Student: The target is a DUF6881 domain-containing protein from Paraburkholderia.

Target sequence: MRVSDKPGKADGEQKMDEAFQPIYIDVAWTHDFEAEPIRLVSQLDNQRYEVRKLEFFRDGRVGYADGLKSAMGTQLGELPVPPLIEINSDAQFDARIIESTLFNQLWSKHAFGPEA

Starting nanobody: QVQLVESGGGSVQAGGSLRLSCAASGTISSIKAMGWFRQAPGKEREGVAALILGSGGTYYADSVKGRFTVSLDNAKNTVYLQMNSLKPEDTALYYCAALPRAAYLIGRSNKYDYWGQGTQVTVSA

The predicted pose of the binder on its target:
């Protein structure tokens, strides 16, 4: 019997293996084009690729994509998404980080539902 | 109106290197980013790399990270793609493209308004 473990604790913080945490962004786009979205909401992986995306259009249509299904012509990007500071350097855009719960609520409302 | 001319394509053995060039001319002050895309026979076109002109930020597909480097020579209005450690899977027609007005869209090939004619890269085993 060896290796009796003892509960070690780091002072001040619990240390856990760092697992990837998705990043969720909500991007408002101010423009006058009829065919472009006015809001883009994305889930990004650890390489900043879009893995799920919603696009909200001026007329109320909502596009989505997740690599397996899509609607309204929405497509996932083919390169990583720039950091928010880069996105926000363009006055057309207002991008922010959002919580996973907000993203999942939007996704469930607009992208899920295999209405047969 | 923006014109893009690629050069530097060719044939190389696996493990070799090539440098592609994309010379830009015309109303280039309206361009926010330059991208490199590629298409192999029978496959969809895919993003390879992009460079945001204002910040100099660079972005790469996972398949080329650590092997390819995109860079800019402002004095020549020329974007380069240095391709090292080439693999047969890199064989494709490589295109330079220019993205007006919105760096956020660098990954959306359908938002690039200007495209070069393409230059062939062939990597033999």
């Amino acid at each position: 019997m060896r290796v009796s473990d003892k509960p070690g604790k780091a002072d001040g913080e619990q240390k856990m293996d760092e697992a990837f945490q998705p990043i969720y962004i909500d991007v408002a786009w101010t423009h006058d084009f009829e065919a472009e979205p006015i809001r883009l909401v994305s889930q990004l992986d650890n390489q900043r690729y879009e893995v799920r995306k919603l696009e909200f259009f001026r007329d109320g249509r909502v596009g989505y994509a997740d690599g397996l299904k899509s609607a309204m012509g929405t497509q996932l990007g083919e390169l990583p998404v720039p950091p928010l500071i880069e996105i926000n350097s363009d006055a057309q855009f207002d991008a922010r980080i959002i919580e996973s719960t907000l993203f999942n609520q939007l996704w469930s409302k607009h992208a899920f539902g295999p209405e047969a | 109106q923006v014109q893009l001319v690629e050069s530097g394509g060719g044939s190389v053995q696996a493990g070799g290197s090539l440098r592609l060039s994309c010379a830009a001319s015309g109303t280039i002050s309206s361009i926010k980013a330059m991208g490199w895309f590629r298409q192999a026979p029978g496959k969809e076109r895919e993003g390879v790399a992009a460079l945001i002109l204002g910040s100099g930020g660079t972005y790469y597909a996972d398949s080329v990270k650590g092997r390819f480097t995109v860079s800019l020579d402002n004095a020549k209005n020329t974007v380069y793609l240095q391709m090292n450690s080439l693999k047969p899977e890199d064989t494709a027609l490589y295109y330079c493209a220019a993205l007006p007005r919105a760096a956020y869209l660098i990954g959306r090939s359908n938002k690039y308004d200007y495209w070069g004619q393409g230059t062939q890269v062939t990597v033999s085993a």

Tutor: All the structures and effects on binding we discuss are computed predictions, not laboratory measurements.

Student: Numbering sequentially along each chain, what happens on changing the binder's arginine 108 to glutamine?

Tutor: It is a predicted gain. In CDR3, Arg108 forms a salt bridge with the target's Glu55 but sits near its positively charged Lys53. Neutral glutamine gives up the bridge and hydrogen-bonds to Lys53, probably relieving repulsion. This variant becomes the parent sequence.

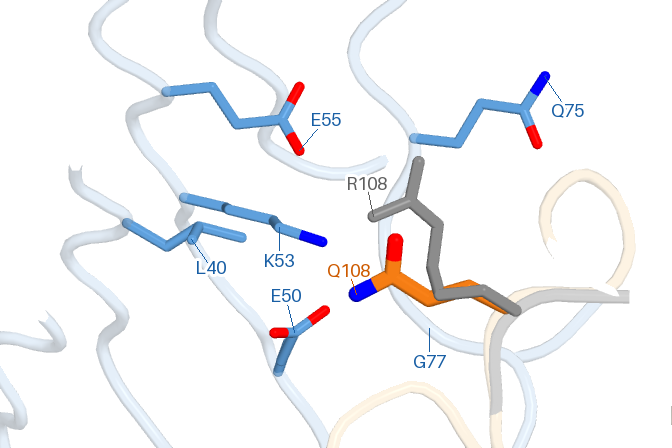
Arginine 108 to glutamine near target Lys53 and Glu55, with the old side chain gray, the new one orange and target residues blue. The close-ups each come from a single predicted structure, whose polar contacts are dashed; the text goes by what most predictions agree on, which may be fewer bonds.

Student: What about alanine 50 to proline with serine 109 to arginine?

Tutor: That variant is inferior by the score and is dropped. Pro50 in CDR2 sits more snugly against target Leu79, and Arg109 in CDR3 replaces a hydrogen bond to target Glu78 with a salt bridge. However, binder Ile52 loses its packing on target Glu86, and framework Asp62 its backbone hydrogen bond to target Tyr49. Those losses may outweigh the new contacts.

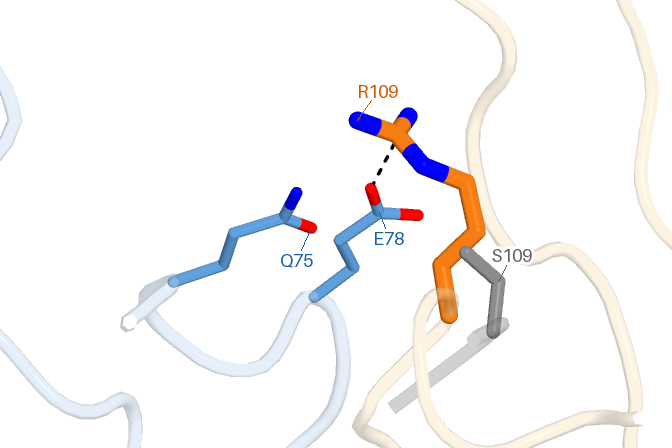
Serine 109 to arginine, with target Gln75 and Glu78.

Student: And glycine 57 to asparagine with serine 109 to histidine?

Tutor: This pair is superior by the score, and both edits enter the parent sequence. Where glycine makes no lasting contact, Asn57 in CDR2 hydrogen-bonds to target Glu86, as binder Tyr59 now does too. His109 keeps the hydrogen bond to target Glu78 and adds packing, while binder Lys32 gains a salt bridge to target Asp90. Extra donors around the Glu86 carboxylate plausibly help, though neither edit can be credited alone.

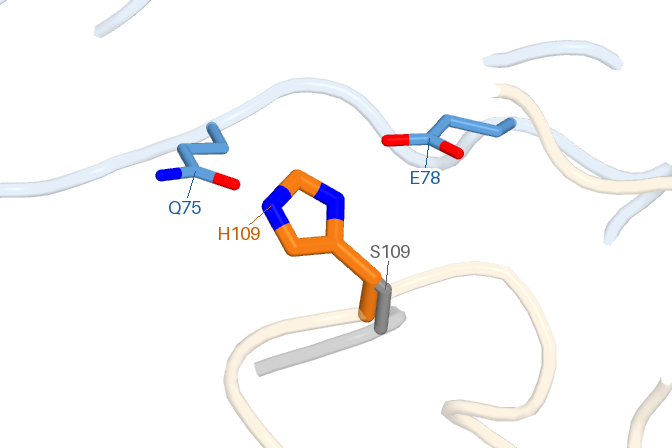
Serine 109 to histidine, with target Gln75 and Glu78.

Student: How do tyrosine 104 to tryptophan and glycine 107 to glutamate fare in CDR3?

Tutor: They bring a large predicted loss. Tyr104 rests on the target's hydrophobic Val27, Val81, Ile87 and Phe93, and tryptophan also reaches Leu40 and Pro82. Glu107 keeps the backbone hydrogen bond to target Glu78 but puts negative charge beside target Glu50. Repulsion or crowding could be responsible.

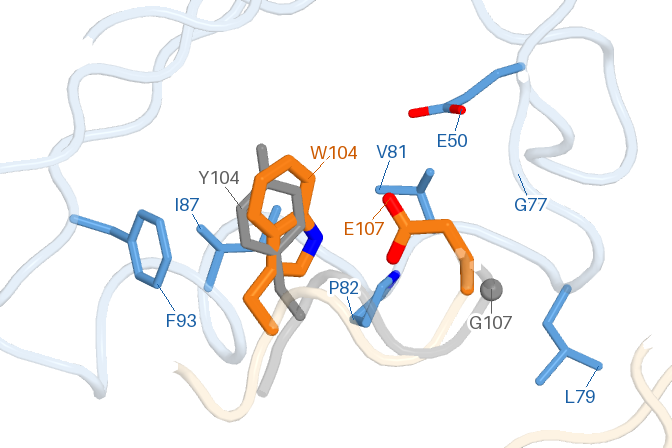
Tyrosine 104 to tryptophan and glycine 107 to glutamate, with target Glu50, Val81 and Phe93.

Student: Suppose we combine isoleucine 52 to lysine, asparagine 57 to valine, arginine 101 to methionine and glutamine 108 to tyrosine?

Tutor: The combination is predicted to be very damaging. Lys52 gains a salt bridge to target Glu86, but binder positions 55 and 57 stop hydrogen-bonding to it. Met101 exchanges a salt bridge with target Glu36 for packing, and Tyr108 hydrogen-bonds to the target's Glu50 instead of Lys53 and Gln75. Disrupted bonding around Glu86 is one possible cause.

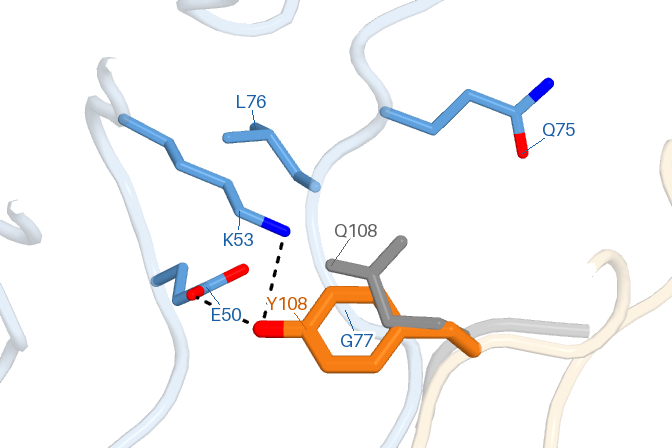
Glutamine 108 to tyrosine, with target Glu50, Lys53 and Gln75.

Student: What does lysine 32 to histidine do alone?

Tutor: It gives a predicted loss. This CDR1 lysine pairs with target Asp90, whereas the shorter, mostly neutral histidine only grazes Asp90 and Gln92. The charge pair seems useful in this parent sequence, although some CDR3 contacts disappear as well.

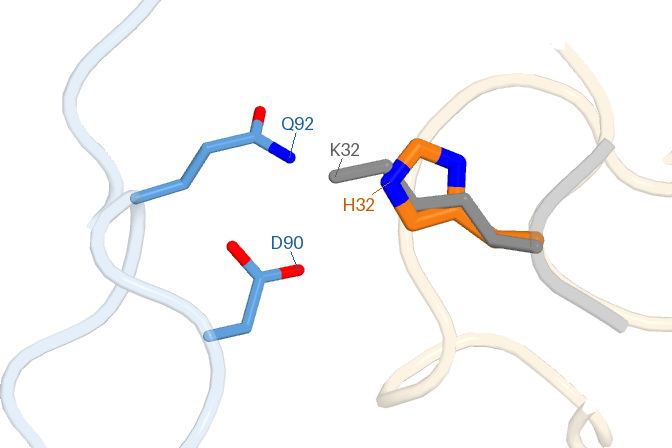
Lysine 32 to histidine, with target Asp90 and Gln92.

Student: And arginine 101 to tyrosine?

Tutor: It is far inferior by the score. Arg101 in CDR3 lies against the target's Phe33 and forms a salt bridge with its Glu36. The variant cannot be placed reliably, so contacts offer no explanation; a rigid aromatic ring may simply fit poorly here.

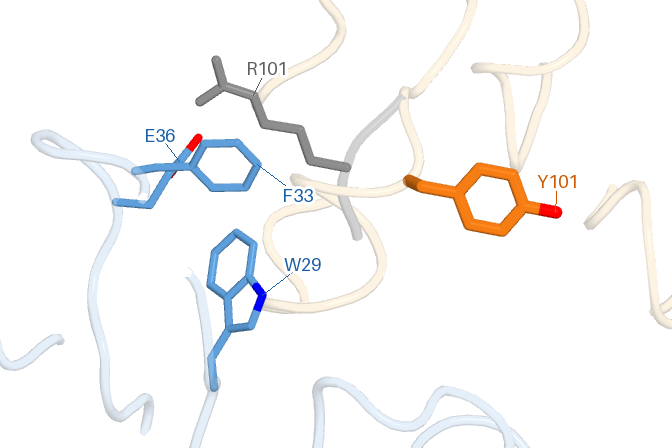
Arginine 101 to tyrosine, laid onto the parent sequence's pose, with target Trp29, Phe33 and Glu36.

Student: How about tyrosine 59 to phenylalanine?

Tutor: The predicted loss is large. Tyr59 in CDR2 lies on the target's Pro82 and Pro83 and hydrogen-bonds to its Glu86. Phenylalanine loses all of this and merely brushes target Pro80. Only a hydroxyl is removed, which suggests that its hydrogen bond helps hold the ring in place.

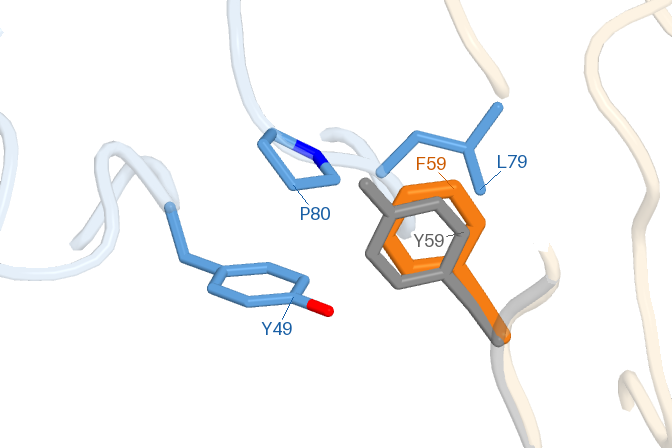
Tyrosine 59 to phenylalanine, with the old binder laid onto the new pose near target Tyr49, Leu79 and Pro80.

Student: What comes of tyrosine 59 to arginine, tyrosine 104 to glycine, leucine 105 to aspartate and asparagine 110 to serine?

Tutor: Together they are predicted to be severely damaging, and no dependable pose emerges. In the parent sequence, Tyr104 covers the target's hydrophobic patch, Leu105 meets its Trp29 and Asn110 its Gln75. Removing a ring and putting charge against nonpolar surface probably costs packing, as may replacing Tyr59.

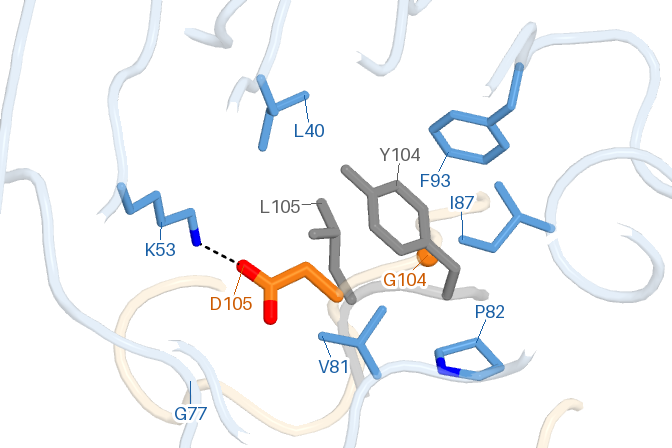
Tyrosine 104 to glycine and leucine 105 to aspartate, with target Leu40, Ile87 and Phe93.

Student: And asparagine 57 to arginine, tyrosine 59 to phenylalanine, leucine 105 to glutamate and isoleucine 106 to alanine?

Tutor: This variant is far inferior by the score, and its placement is uncertain. The original side chains contact the target's Glu86, Trp29 and Pro82. Phe59 is already predicted to be damaging alone, so we learn little about its companions.

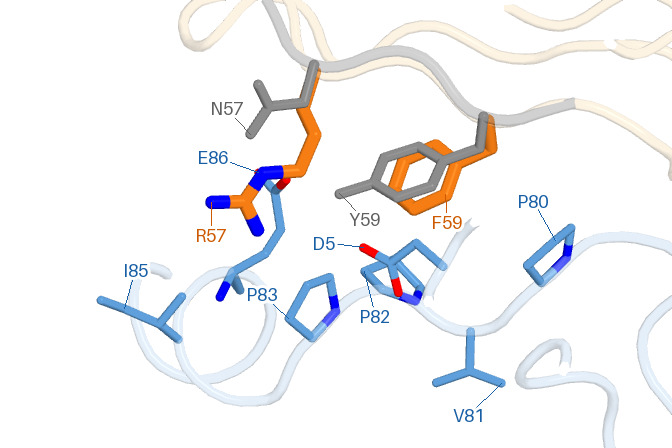
Tyrosine 59 to phenylalanine and asparagine 57 to arginine, laid onto the parent sequence's pose, with target Pro82, Pro83 and Glu86.

Student: What about isoleucine 52 to histidine, serine 55 to leucine, tyrosine 104 to leucine and lysine 111 to glycine?

Tutor: A large predicted loss follows, with no trustworthy pose. Chemically, leucine cannot reproduce Ser55's hydrogen bond to target Glu86, which Ile52 also touches, and glycine cannot keep Lys111's salt bridge to target Glu36. Leu104 also offers the hydrophobic patch less surface. Any of these could contribute.

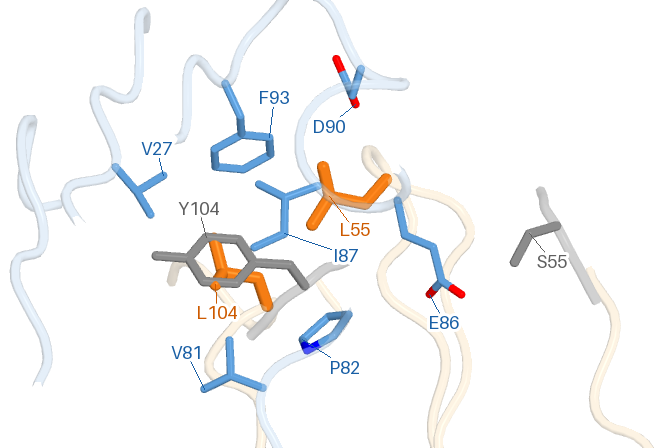
Tyrosine 104 to leucine and serine 55 to leucine, with target Val27, Glu86 and Phe93.

Student: How does alanine 50 to leucine with glycine 107 to tyrosine do?

Tutor: It is predicted to be highly damaging, and the binder finds no clear placement. In the parent sequence, Ala50 just reaches target Leu79, while Gly107 bonds backbone to backbone with target Glu78. Such a close approach may leave little room for bulky side chains.

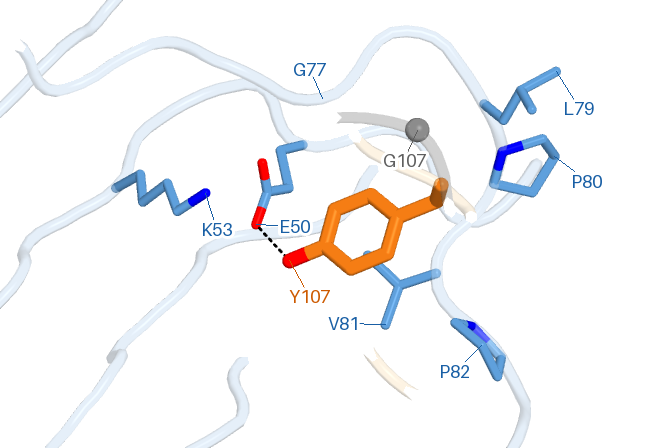
Glycine 107 to tyrosine, with target Glu50, Gly77 and Leu79.

Student: And those same two edits plus alanine 102 to leucine and lysine 111 to threonine?

Tutor: Again the predicted loss is large and the pose unresolved. The additions alter Ala102, which nestles against the target's Trp29 and Phe93, and remove the charge facing its Glu36. They bring no rescue, but their own effects cannot be separated.

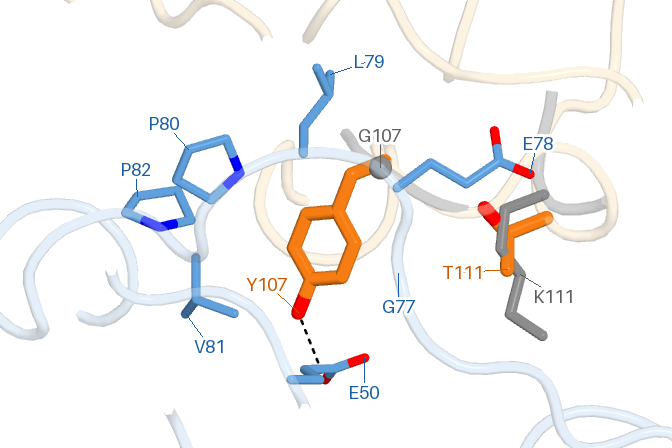
Glycine 107 to tyrosine and lysine 111 to threonine, with target Gly77, Glu78 and Leu79.

Student: What happens with lysine 32 to arginine, serine 55 to glutamate, tyrosine 59 to histidine and glycine 107 to alanine?

Tutor: The result is far inferior by the score. Arg32 preserves the bridge to target Asp90, and His59 still bonds to target Glu86, though it leaves Pro83. Glu55 loses serine's bond to Glu86, perhaps through repulsion. Ala107 keeps its backbone bond to target Glu78, but framework Gly47 loses its own, which may mean the binder sits differently.

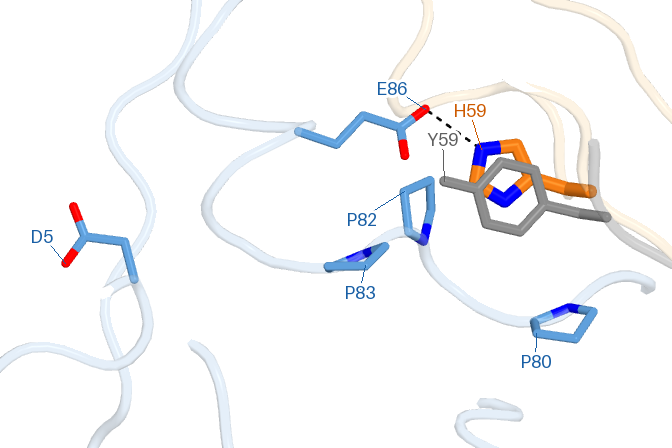
Tyrosine 59 to histidine, with target Pro82, Pro83 and Glu86.

Student: And serine 55 to tyrosine by itself?

Tutor: That edit is predicted to be strongly damaging. Ser55 in CDR2 hydrogen-bonds to target Glu86, while tyrosine makes no stable contact, and binder Ile106 comes off target Pro82. Both side chains carry a hydroxyl, so serine's short reach is probably what suits this site.

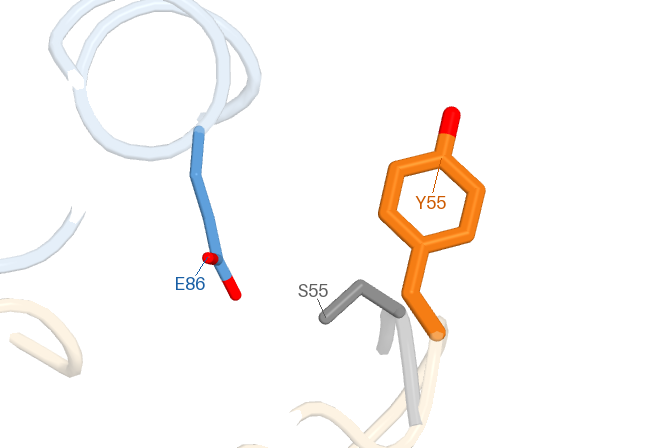
Serine 55 to tyrosine, with target Glu86.

Student: What about tyrosine 104 to glutamate, leucine 105 to lysine, isoleucine 106 to tyrosine and glutamine 108 to glutamate?

Tutor: They give a large predicted loss, without a reliable pose. Binder residues 104 to 106 normally cover nonpolar target residues, including Phe93, Trp29 and Pro82, while Gln108 bonds to target Lys53. Burying charges on that nonpolar surface is likely to be costly.

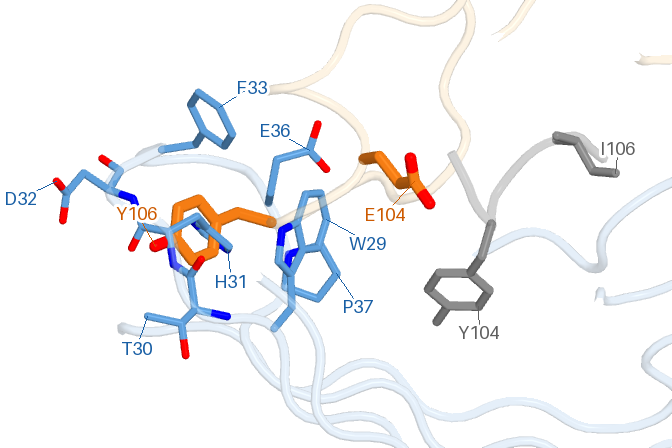
Isoleucine 106 to tyrosine and tyrosine 104 to glutamate, laid onto the parent sequence's pose, with target Trp29, Phe33 and Glu36.

Student: And arginine 101 to leucine, alanine 103 to glycine, leucine 105 to tyrosine and histidine 109 to serine?

Tutor: This set is predicted to be advantageous and is carried forward. Leu101 gives up the salt bridge to target Glu36 and lies against the target's Trp29 and Phe33. Tyr105 keeps leucine's contact with Trp29 and adds target Leu40. Gly103 skims target Pro82, where alanine has no steady contact, and Ser109 trades packing on target Glu78 for an added backbone hydrogen bond. Better hydrophobic coverage may outweigh the losses, which include binder Lys32's salt bridge, but no single edit can claim the gain.

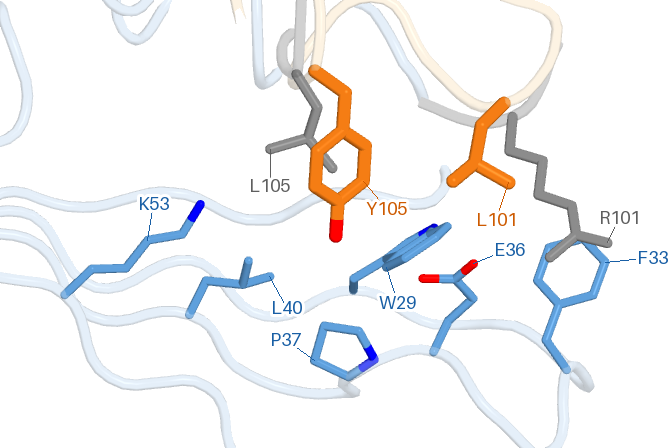
Arginine 101 to leucine and leucine 105 to tyrosine, with target Trp29, Phe33 and Leu40.

Student: Which design is best overall?

Tutor: That last variant, which is far superior to the start by the score. It carries Asn57, Leu101, Gly103, Tyr105 and Gln108, with position 109 back to serine.

Final sequence: QVQLVESGGGSVQAGGSLRLSCAASGTISSIKAMGWFRQAPGKEREGVAALILGSGNTYYADSVKGRFTVSLDNAKNTVYLQMNSLKPEDTALYYCAALPLAGYYIGQSNKYDYWGQGTQVTVSA

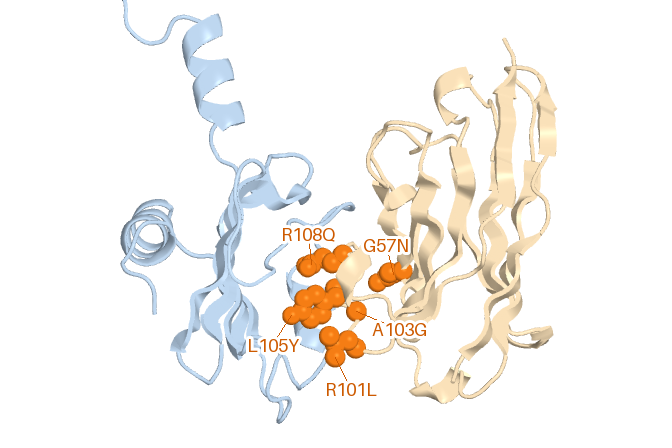
The final complex, with the target pale blue, the binder pale orange and side chains that differ from the start as orange spheres.

Student: So what does this target want from a binder?

Tutor: The predictions favor hydrogen-bond donors in CDR2 around target Glu86: a small Ser55, Asn57, and Tyr59 with its hydroxyl intact and its ring on the target's Pro82 and Pro83. In CDR3 they favor hydrophobic and aromatic side chains, with Leu101 and Tyr105 around target Trp29, Tyr104 on the patch around target Phe93, and Ile106 on target Pro82. Binder Gly107 and Ser109 hold target Glu78, and neutral Gln108 suits target Lys53.

They disfavor arginine at binder position 108, phenylalanine at 59, histidine at 32 and tyrosine at 55 or 101. Less certainly, since those edits come in groups, they also argue against charge at 104 or 105 and bulk at 50 or 107.